Q: Which surface of the target does this antibody Fv cover?

A: It covers a patch of helices and a connecting loop on a bacterial helix-turn-helix transcriptional regulator. The helices present several arginines beside hydrophobic side chains, and the loop carries an aspartate.

Q: Here is the target sequence: MGNGKLKQQFGRRLRVLRVLRDITQEQLAERCGVSVDHLSMLERGINGPSFDLLERLADVLGVRVKEMFDFELLEPREGA

And here is the starting Fv: VH: QVQLQQSGAELVKPGASVKLSCKASGYDFTDNKSYWVKQRPGQGLEWIGEINFDNDKTNFNEKFKSKATLTVDKSSSTAYMQLSSLTSEDSAVYYCTRGSVGKYWGQGTLVTVSA VL: DIQMTQSPASLSVSVGETVTITCRASENIDDNIAWYQQKQGKSPQLLVYAGDVLADGVPSRFSGSGSGTQYSLKINSLQSEDFGSYYCQHRDESSLTFGGGTKLEIK

The two are predicted to dock like this:
Amino acid sequence: MGNGKLKQQFGRRLRVLRVLRDITQEQLAERCGVSVDHLSMLERGINGPSFDLLERLADVLGVRVKEMFDFELLEPREGA
Amino acid sequence: QVQLQQSGAELVKPGASVKLSCKASGYDFTDNKSYWVKQRPGQGLEWIGEINFDNDKTNFNEKFKSKATLTVDKSSSTAYMQLSSLTSEDSAVYYCTRGSVGKYWGQGTLVTVSA
Amino acid sequence: DIQMTQSPASLSVSVGETVTITCRASENIDDNIAWYQQKQGKSPQLLVYAGDVLADGVPSRFSGSGSGTQYSLKINSLQSEDFGSYYCQHRDESSLTFGGGTKLEIK
């Protein structure tokens, strides 16, 4: 049953990772090739990312994709 | 975990320069910048500038651009700030901070400029 | 540069009261805001970041809220150890700005 819990957790994690990079939603959206409204909806948990967008977000944020789903961590860990 | 140890208090004459240090231990690899903050007695916090350990790139509050010089020694995880042409307005506690959201702060260095 | 206008500048309250401190940014900052507590003679300590994320070890009576240009720090059921100064802070790739601070005093 899809009740939006995963999108909410992902959106919160995405917002944290973006803030830790000191960038705005507009800057992240531009670097990932999406509209700022689309990025805002991702962070609010309204939409989920495509796999292609997920890869681009990870690249821009300088994290591995698995770190974007580590909902208990608020900061990126040292890369493995 | 991460600790920031700043150099000791300085008593200096007007017109002199002083070089403050901030050494990190247990450093978090997610942070590549060091930030410096000024606080005059009874006053608020004021950002001076930042320096990136990886490429030595600096960014300053315009107010401090001609007052402060920032350098780093990556091998010792130490950031430095030199304050030049000191006046009584430079008497303050100076903090270094590190971490993506200012999570780690040094203990502060008191600089007193006195004739 | 983005300005952070923090209010009130000072506040006298009693233990057990609820306090709200507000920061207004001169333009949208997309939750790029942190809150710090500074006790007399001590270094600032991080309380909240990313608008509403509580830093490790910070009591749950502290909370952040807001979006866009308007943000708040709330302290529920104030404790004696909560007196001191509070600062909001914004930063982005080009600048770092503190609010003017709020001195929280015992009434």

How should I read the positions and outcomes?

A: Binder residues carry the prefix VH or VL, and those without one belong to the target. Numbering is sequential along each chain and follows no antibody scheme. All structures and outcomes here are computed, not measured, so real binding may differ.

Q: What does VL D31G, in CDR-L1, do?

A: It is predicted to impair binding severely. The aspartate lies against R15 and forms a salt bridge with it. Glycine removes that side chain and makes the loop more flexible. Either could matter, but the variant cannot be placed reliably on the target. The starting design remains the current lead.

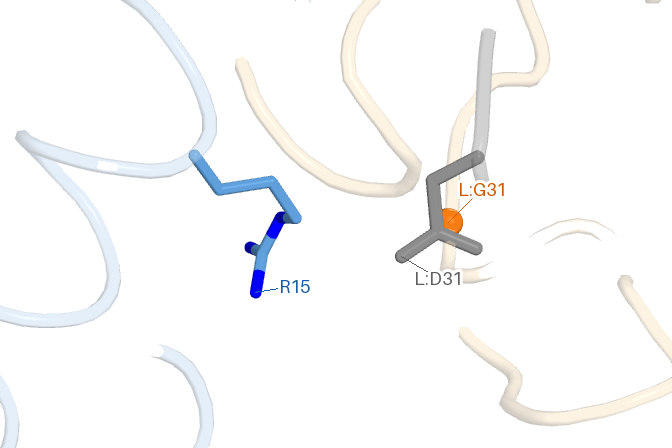
VL D31G beside R15, with the old side chain gray, the new one orange and target residues blue. In every panel, a dashed line is a polar contact in that particular model; the text goes by what most predictions agree on, which may be fewer bonds.

Q: What about VL Y49I, in the framework next to CDR-L2?

A: This mutation is expected to hurt badly and is dropped. The tyrosine rests against L74, whereas the isoleucine variant has no dependable binding geometry. A shorter, branched side chain may be a poor substitute for the broad ring.

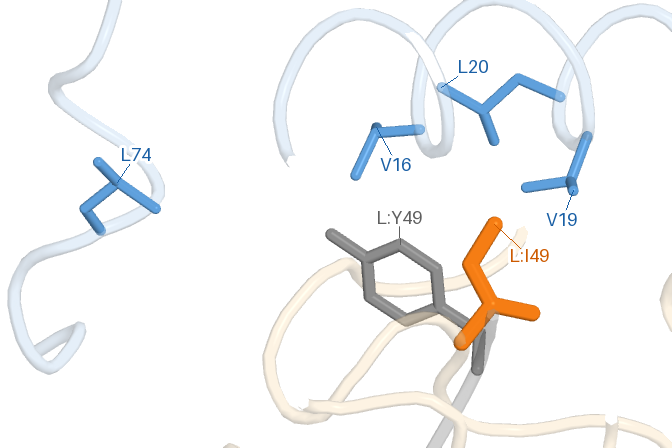
VL Y49I with target residues V16, V19, L20 and L74.

Q: And VL E93P, in CDR-L3?

A: The modelled interface deteriorates sharply, so the glutamate stays. It makes a backbone-to-backbone hydrogen bond with D22, touches I23 and forms a salt bridge with R31. Proline has neither the charge nor a backbone amide hydrogen, and it restricts the loop's shape, which may be why no convincing complex emerges.

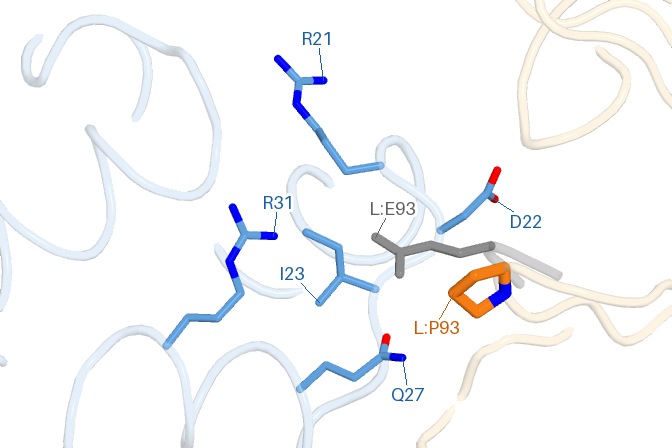
VL E93P with target residues D22, I23, Q27 and R31.

Q: How does VH F29Y, in CDR-H1, fare?

A: It is predicted to be tolerated, with no real gain, and is not kept. Neither ring makes lasting contact with the target, so the added hydroxyl has no evident partner there.

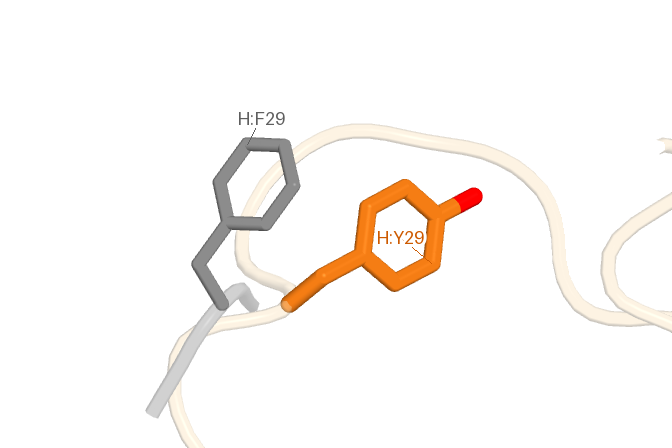
VH F29Y, with the old binder laid onto the new pose and no target residue close enough to draw.

Q: What happens with VL N32Q, in CDR-L1?

A: It is predicted to improve binding, and this variant becomes the current lead. Asparagine touches V19 and hydrogen-bonds to the backbone of I23. Glutamine gives up the V19 contact but bonds to the backbones of both D22 and I23. Its extra methylene plausibly brings the amide within better reach of the target's loop.

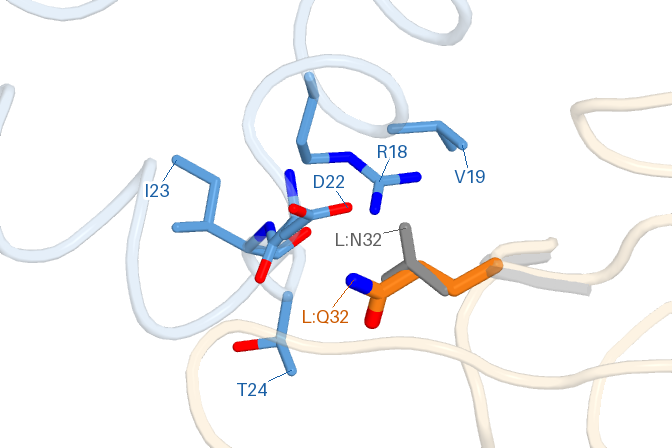
VL N32Q with target residues V19, D22 and I23.

Q: And VL D31Y, next door?

A: It is expected to help, and it joins VL N32Q in the current lead. Tyrosine still lies against R15, although the salt bridge disappears, as does a hydrogen bond from the VL A50 backbone to R15. An aromatic face can pair well with arginine's flat, charged group, which may compensate in a way that glycine cannot.

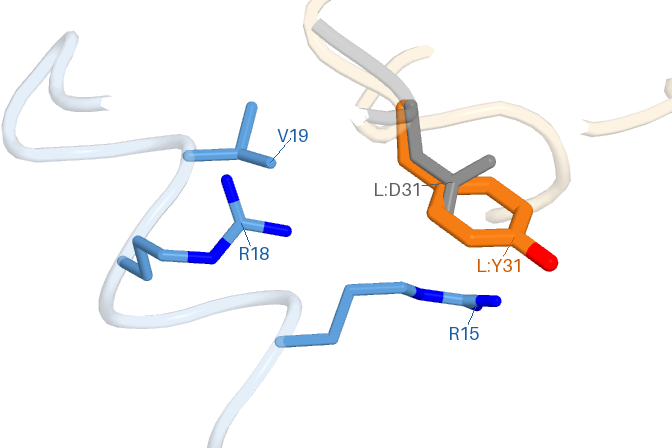
VL D31Y with target residues R15, R18 and V19.

Q: What does VL Q32Y do?

A: It is predicted to be highly damaging, and glutamine is retained. The glutamine bonds to the backbones of D22 and I23 and nestles against I23. With tyrosine, the Fv's placement becomes uncertain. The ring is probably too bulky and rigid to reproduce those bonds.

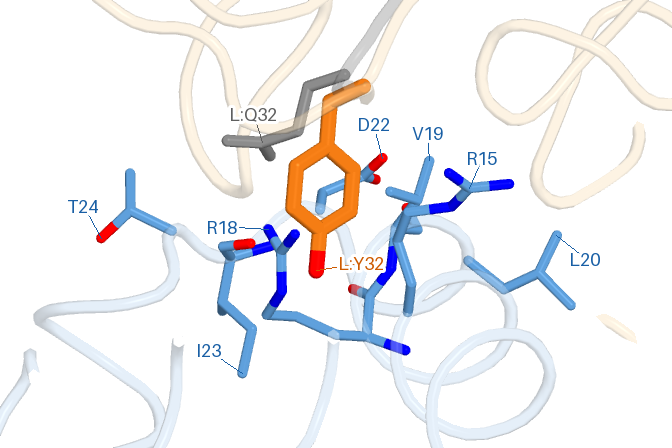
VL Q32Y laid onto the earlier design's pose, with target residues R18, V19, D22 and I23.

Q: How about VH S100Y, in CDR-H3?

A: The modelled interface deteriorates, so the current lead stands. Serine only grazes L20, while tyrosine contacts L20 and P76 and hydrogen-bonds to R21. Elsewhere, VH Y27 meets E78, VH K103 pairs with E75 and VL Q32 meets T24, but a salt bridge between VH K33 and D22 is lost. That loss might outweigh the gains, though the contacts do not clearly explain the result.

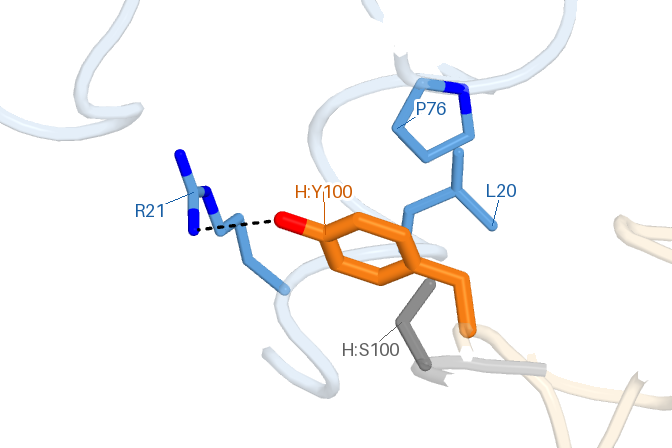
VH S100Y with target residues L20, R21 and P76.

Q: What is the effect of VL R91K, in CDR-L3?

A: Predicted binding is essentially unchanged, and the arginine stays. Both side chains sit against D22 and form a salt bridge with it, suggesting that either positive group can serve. Nearby, VH V101 gains contact with L20, VL E93 settles against D22, and VL Q32 leans on T24 instead of I23.

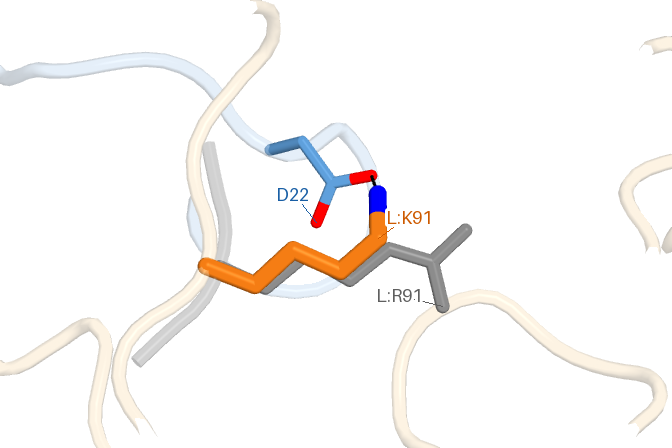
VL R91K beside target residue D22.

Q: And VL Y31T?

A: This is expected to hurt greatly, so tyrosine is kept. Threonine still touches R15, and the VL A50 backbone even regains its hydrogen bond to R15, so the contacts alone do not account for the drop. One reading is that threonine, like glycine, offers the arginine neither a negative charge nor an aromatic face.

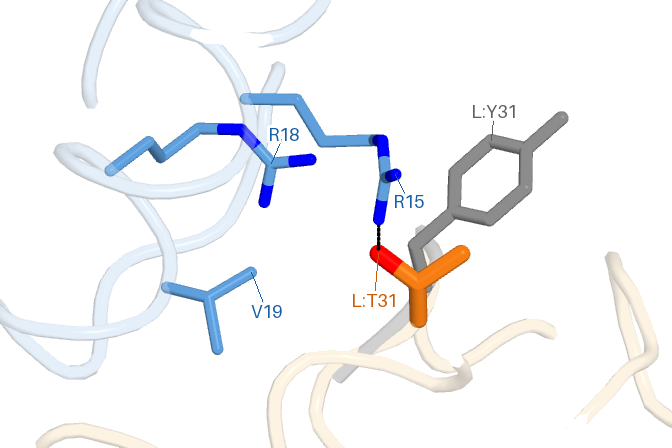
VL Y31T with target residues R15, R18 and V19.

Q: What about combining VH S100P and VH K103R in CDR-H3, VL D30N in CDR-L1 and VL L96K in CDR-L3?

A: The combination is predicted to be advantageous, and all four mutations enter the current lead. VH P100 rests against L20, which serine only brushes. VL K96 forms a salt bridge with D22, where leucine has no lasting contact. VL N30 keeps its backbone hydrogen bond to R18 and stays against Q25, bonding to that residue's side chain instead of its backbone. VH R103, like the lysine it replaces, has no consistent target partner.

Around them, VH V101 gains contact with L20, and VH K33 loses its salt bridge with D22. VL Q32 gains a hydrogen bond to R18 and contact with T24, while giving up its bond to the D22 backbone and its close fit against I23. The new charge pair and fuller cover of L20 are plausible contributors, but no mutation can be credited alone.

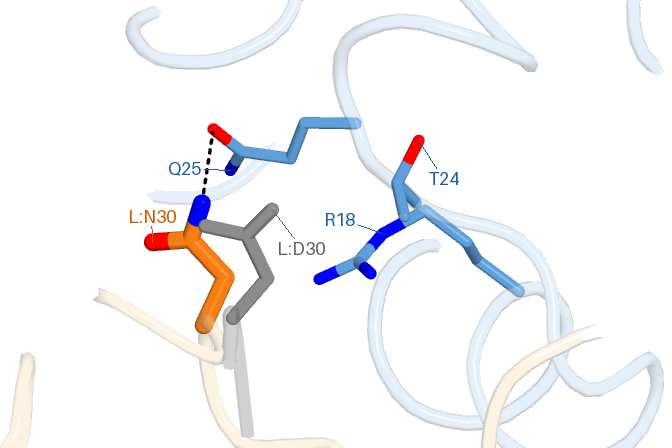
VL D30N with target residues R18, T24 and Q25.

Q: How does a variant with VL Y31G, VL Q32N, VL R91K and VL E93G do?

A: It is predicted to impair binding severely and is set aside, with no trustworthy model of the complex. The glycines remove the ring against R15 and the glutamate that reaches I23, Q27 and R31. Asparagine shortens the side chain that bonds to R18 and the I23 backbone. VL R91K, facing D22, is tolerated alone in an earlier lead, so the other mutations are likelier causes.

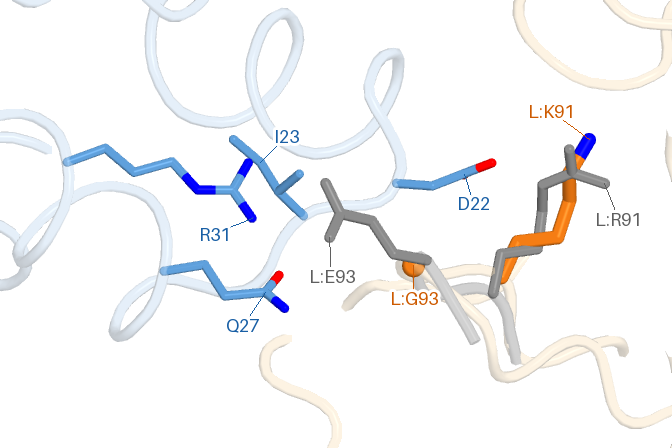
VL E93G and VL R91K laid onto the earlier design's pose, with target residues D22, I23, Q27 and R31.

Q: And VL N30S, VL Q32T, VL Y49I and VL E93N together?

A: The modelled interface deteriorates greatly, and none is carried forward. VL S30 preserves the contacts with R18 and Q25. VL I49 touches L20, as the tyrosine does in the current lead, and also L74. However, VL T32 loses glutamine's hydrogen bonds and only skims R18, V19 and I23. VL N93 keeps the bonds to the D22 backbone and Q27 but loses the I23 contact and the R31 salt bridge. These losses could explain the decline, though their effects cannot be separated.

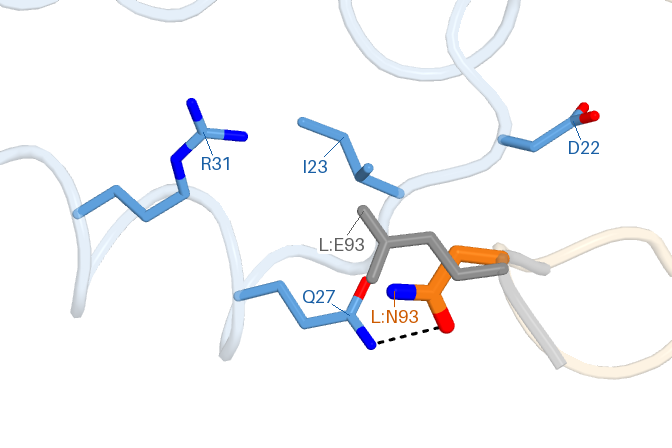
VL E93N with target residues D22, I23, Q27 and R31.

Q: What does VL A50Y, in CDR-L2, do?

A: It is expected to hurt badly, so alanine stays. The alanine's methyl group fits against V16 and V19 on the target helix, and the tyrosine variant finds no well-defined position. There is probably too little room for a ring.

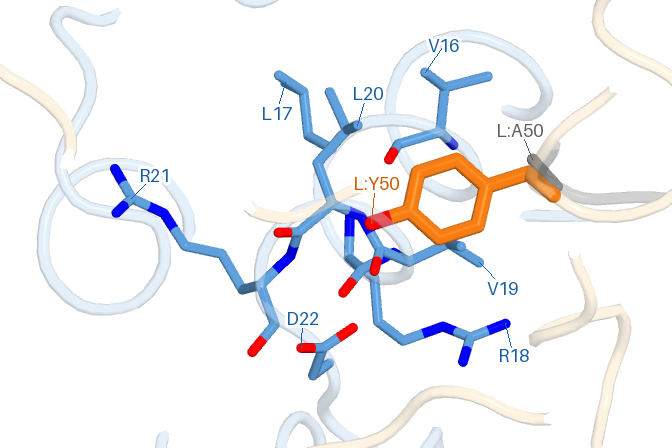
VL A50Y laid onto the earlier design's pose, with target residues V16, V19 and L20.

Q: And VL A50R?

A: This is also predicted to be highly damaging and is not adopted. The bound arrangement is again uncertain. Arginine would put a long, charged side chain against hydrophobic V16 and V19, near the positive R15. Since the uncharged tyrosine fares badly too, size is the simplest shared explanation.

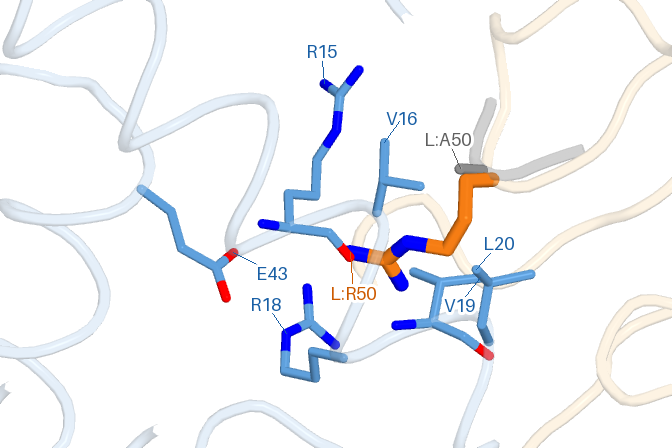
VL A50R laid onto the earlier design's pose, with target residues R15, V16 and V19.

Q: What about VL N30Q, VL Y31V, VL A50Q and VL R91N together?

A: They are predicted to impair binding greatly, leaving the current lead in place. The mutations lengthen the amide beside Q25, remove the ring against R15, enlarge the residue facing V16 and V19, and take away a positive charge paired with D22. Any of these could contribute, and the complex is too uncertain to show new contacts.

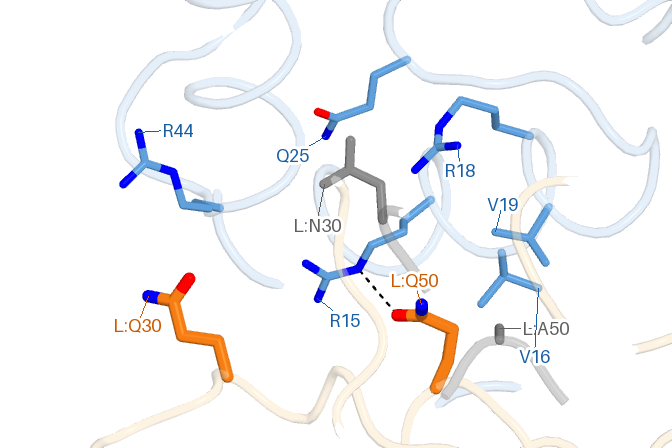
VL A50Q and VL N30Q with target residues V16, R18, V19 and Q25.

Q: Which design comes out best overall?

A: It is the one carrying VH S100P, VH K103R, VL D30N, VL D31Y, VL N32Q and VL L96K. Its interface is confidently modelled, and it is predicted to be far better than the start.

Its sequence is: VH: QVQLQQSGAELVKPGASVKLSCKASGYDFTDNKSYWVKQRPGQGLEWIGEINFDNDKTNFNEKFKSKATLTVDKSSSTAYMQLSSLTSEDSAVYYCTRGPVGRYWGQGTLVTVSA VL: DIQMTQSPASLSVSVGETVTITCRASENINYQIAWYQQKQGKSPQLLVYAGDVLADGVPSRFSGSGSGTQYSLKINSLQSEDFGSYYCQHRDESSKTFGGGTKLEIK

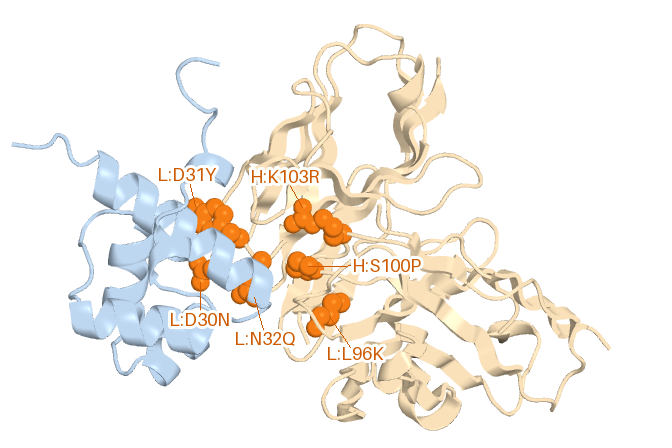
The whole final complex, with the target pale blue, the binder pale orange and the side chains that differ from the start as orange spheres.

Q: So what does this target want from a binder?

A: The predictions favor an interface carried mainly by VL. Along the helix, they favor an aromatic VL Y31 against R15 and a small VL A50 against V16 and V19. The acidic VL D52 pairs with R12 and R15, though no variant tests it. VL Y49, VH P100 and VH V101 give L20 a hydrophobic cover.

Around the loop, they favor the long amide of VL Q32 for reaching the target's backbone, with a polar VL N30 beside Q25. Positive side chains at VL 91 and VL 96 meet D22, and either arginine or lysine serves at VL 91. VL E93 supplies both a backbone bond to D22 and a negative charge for R31. The support for VH P100, VL N30 and VL K96 comes only from a combined variant.

The predictions argue against bulk at VL 50, glycine or threonine at VL 31, tyrosine at VL 32 or VH 100, isoleucine at VL 49 and proline at VL 93. They favor side chains whose size and chemistry match the local surface over ones that simply add contacts.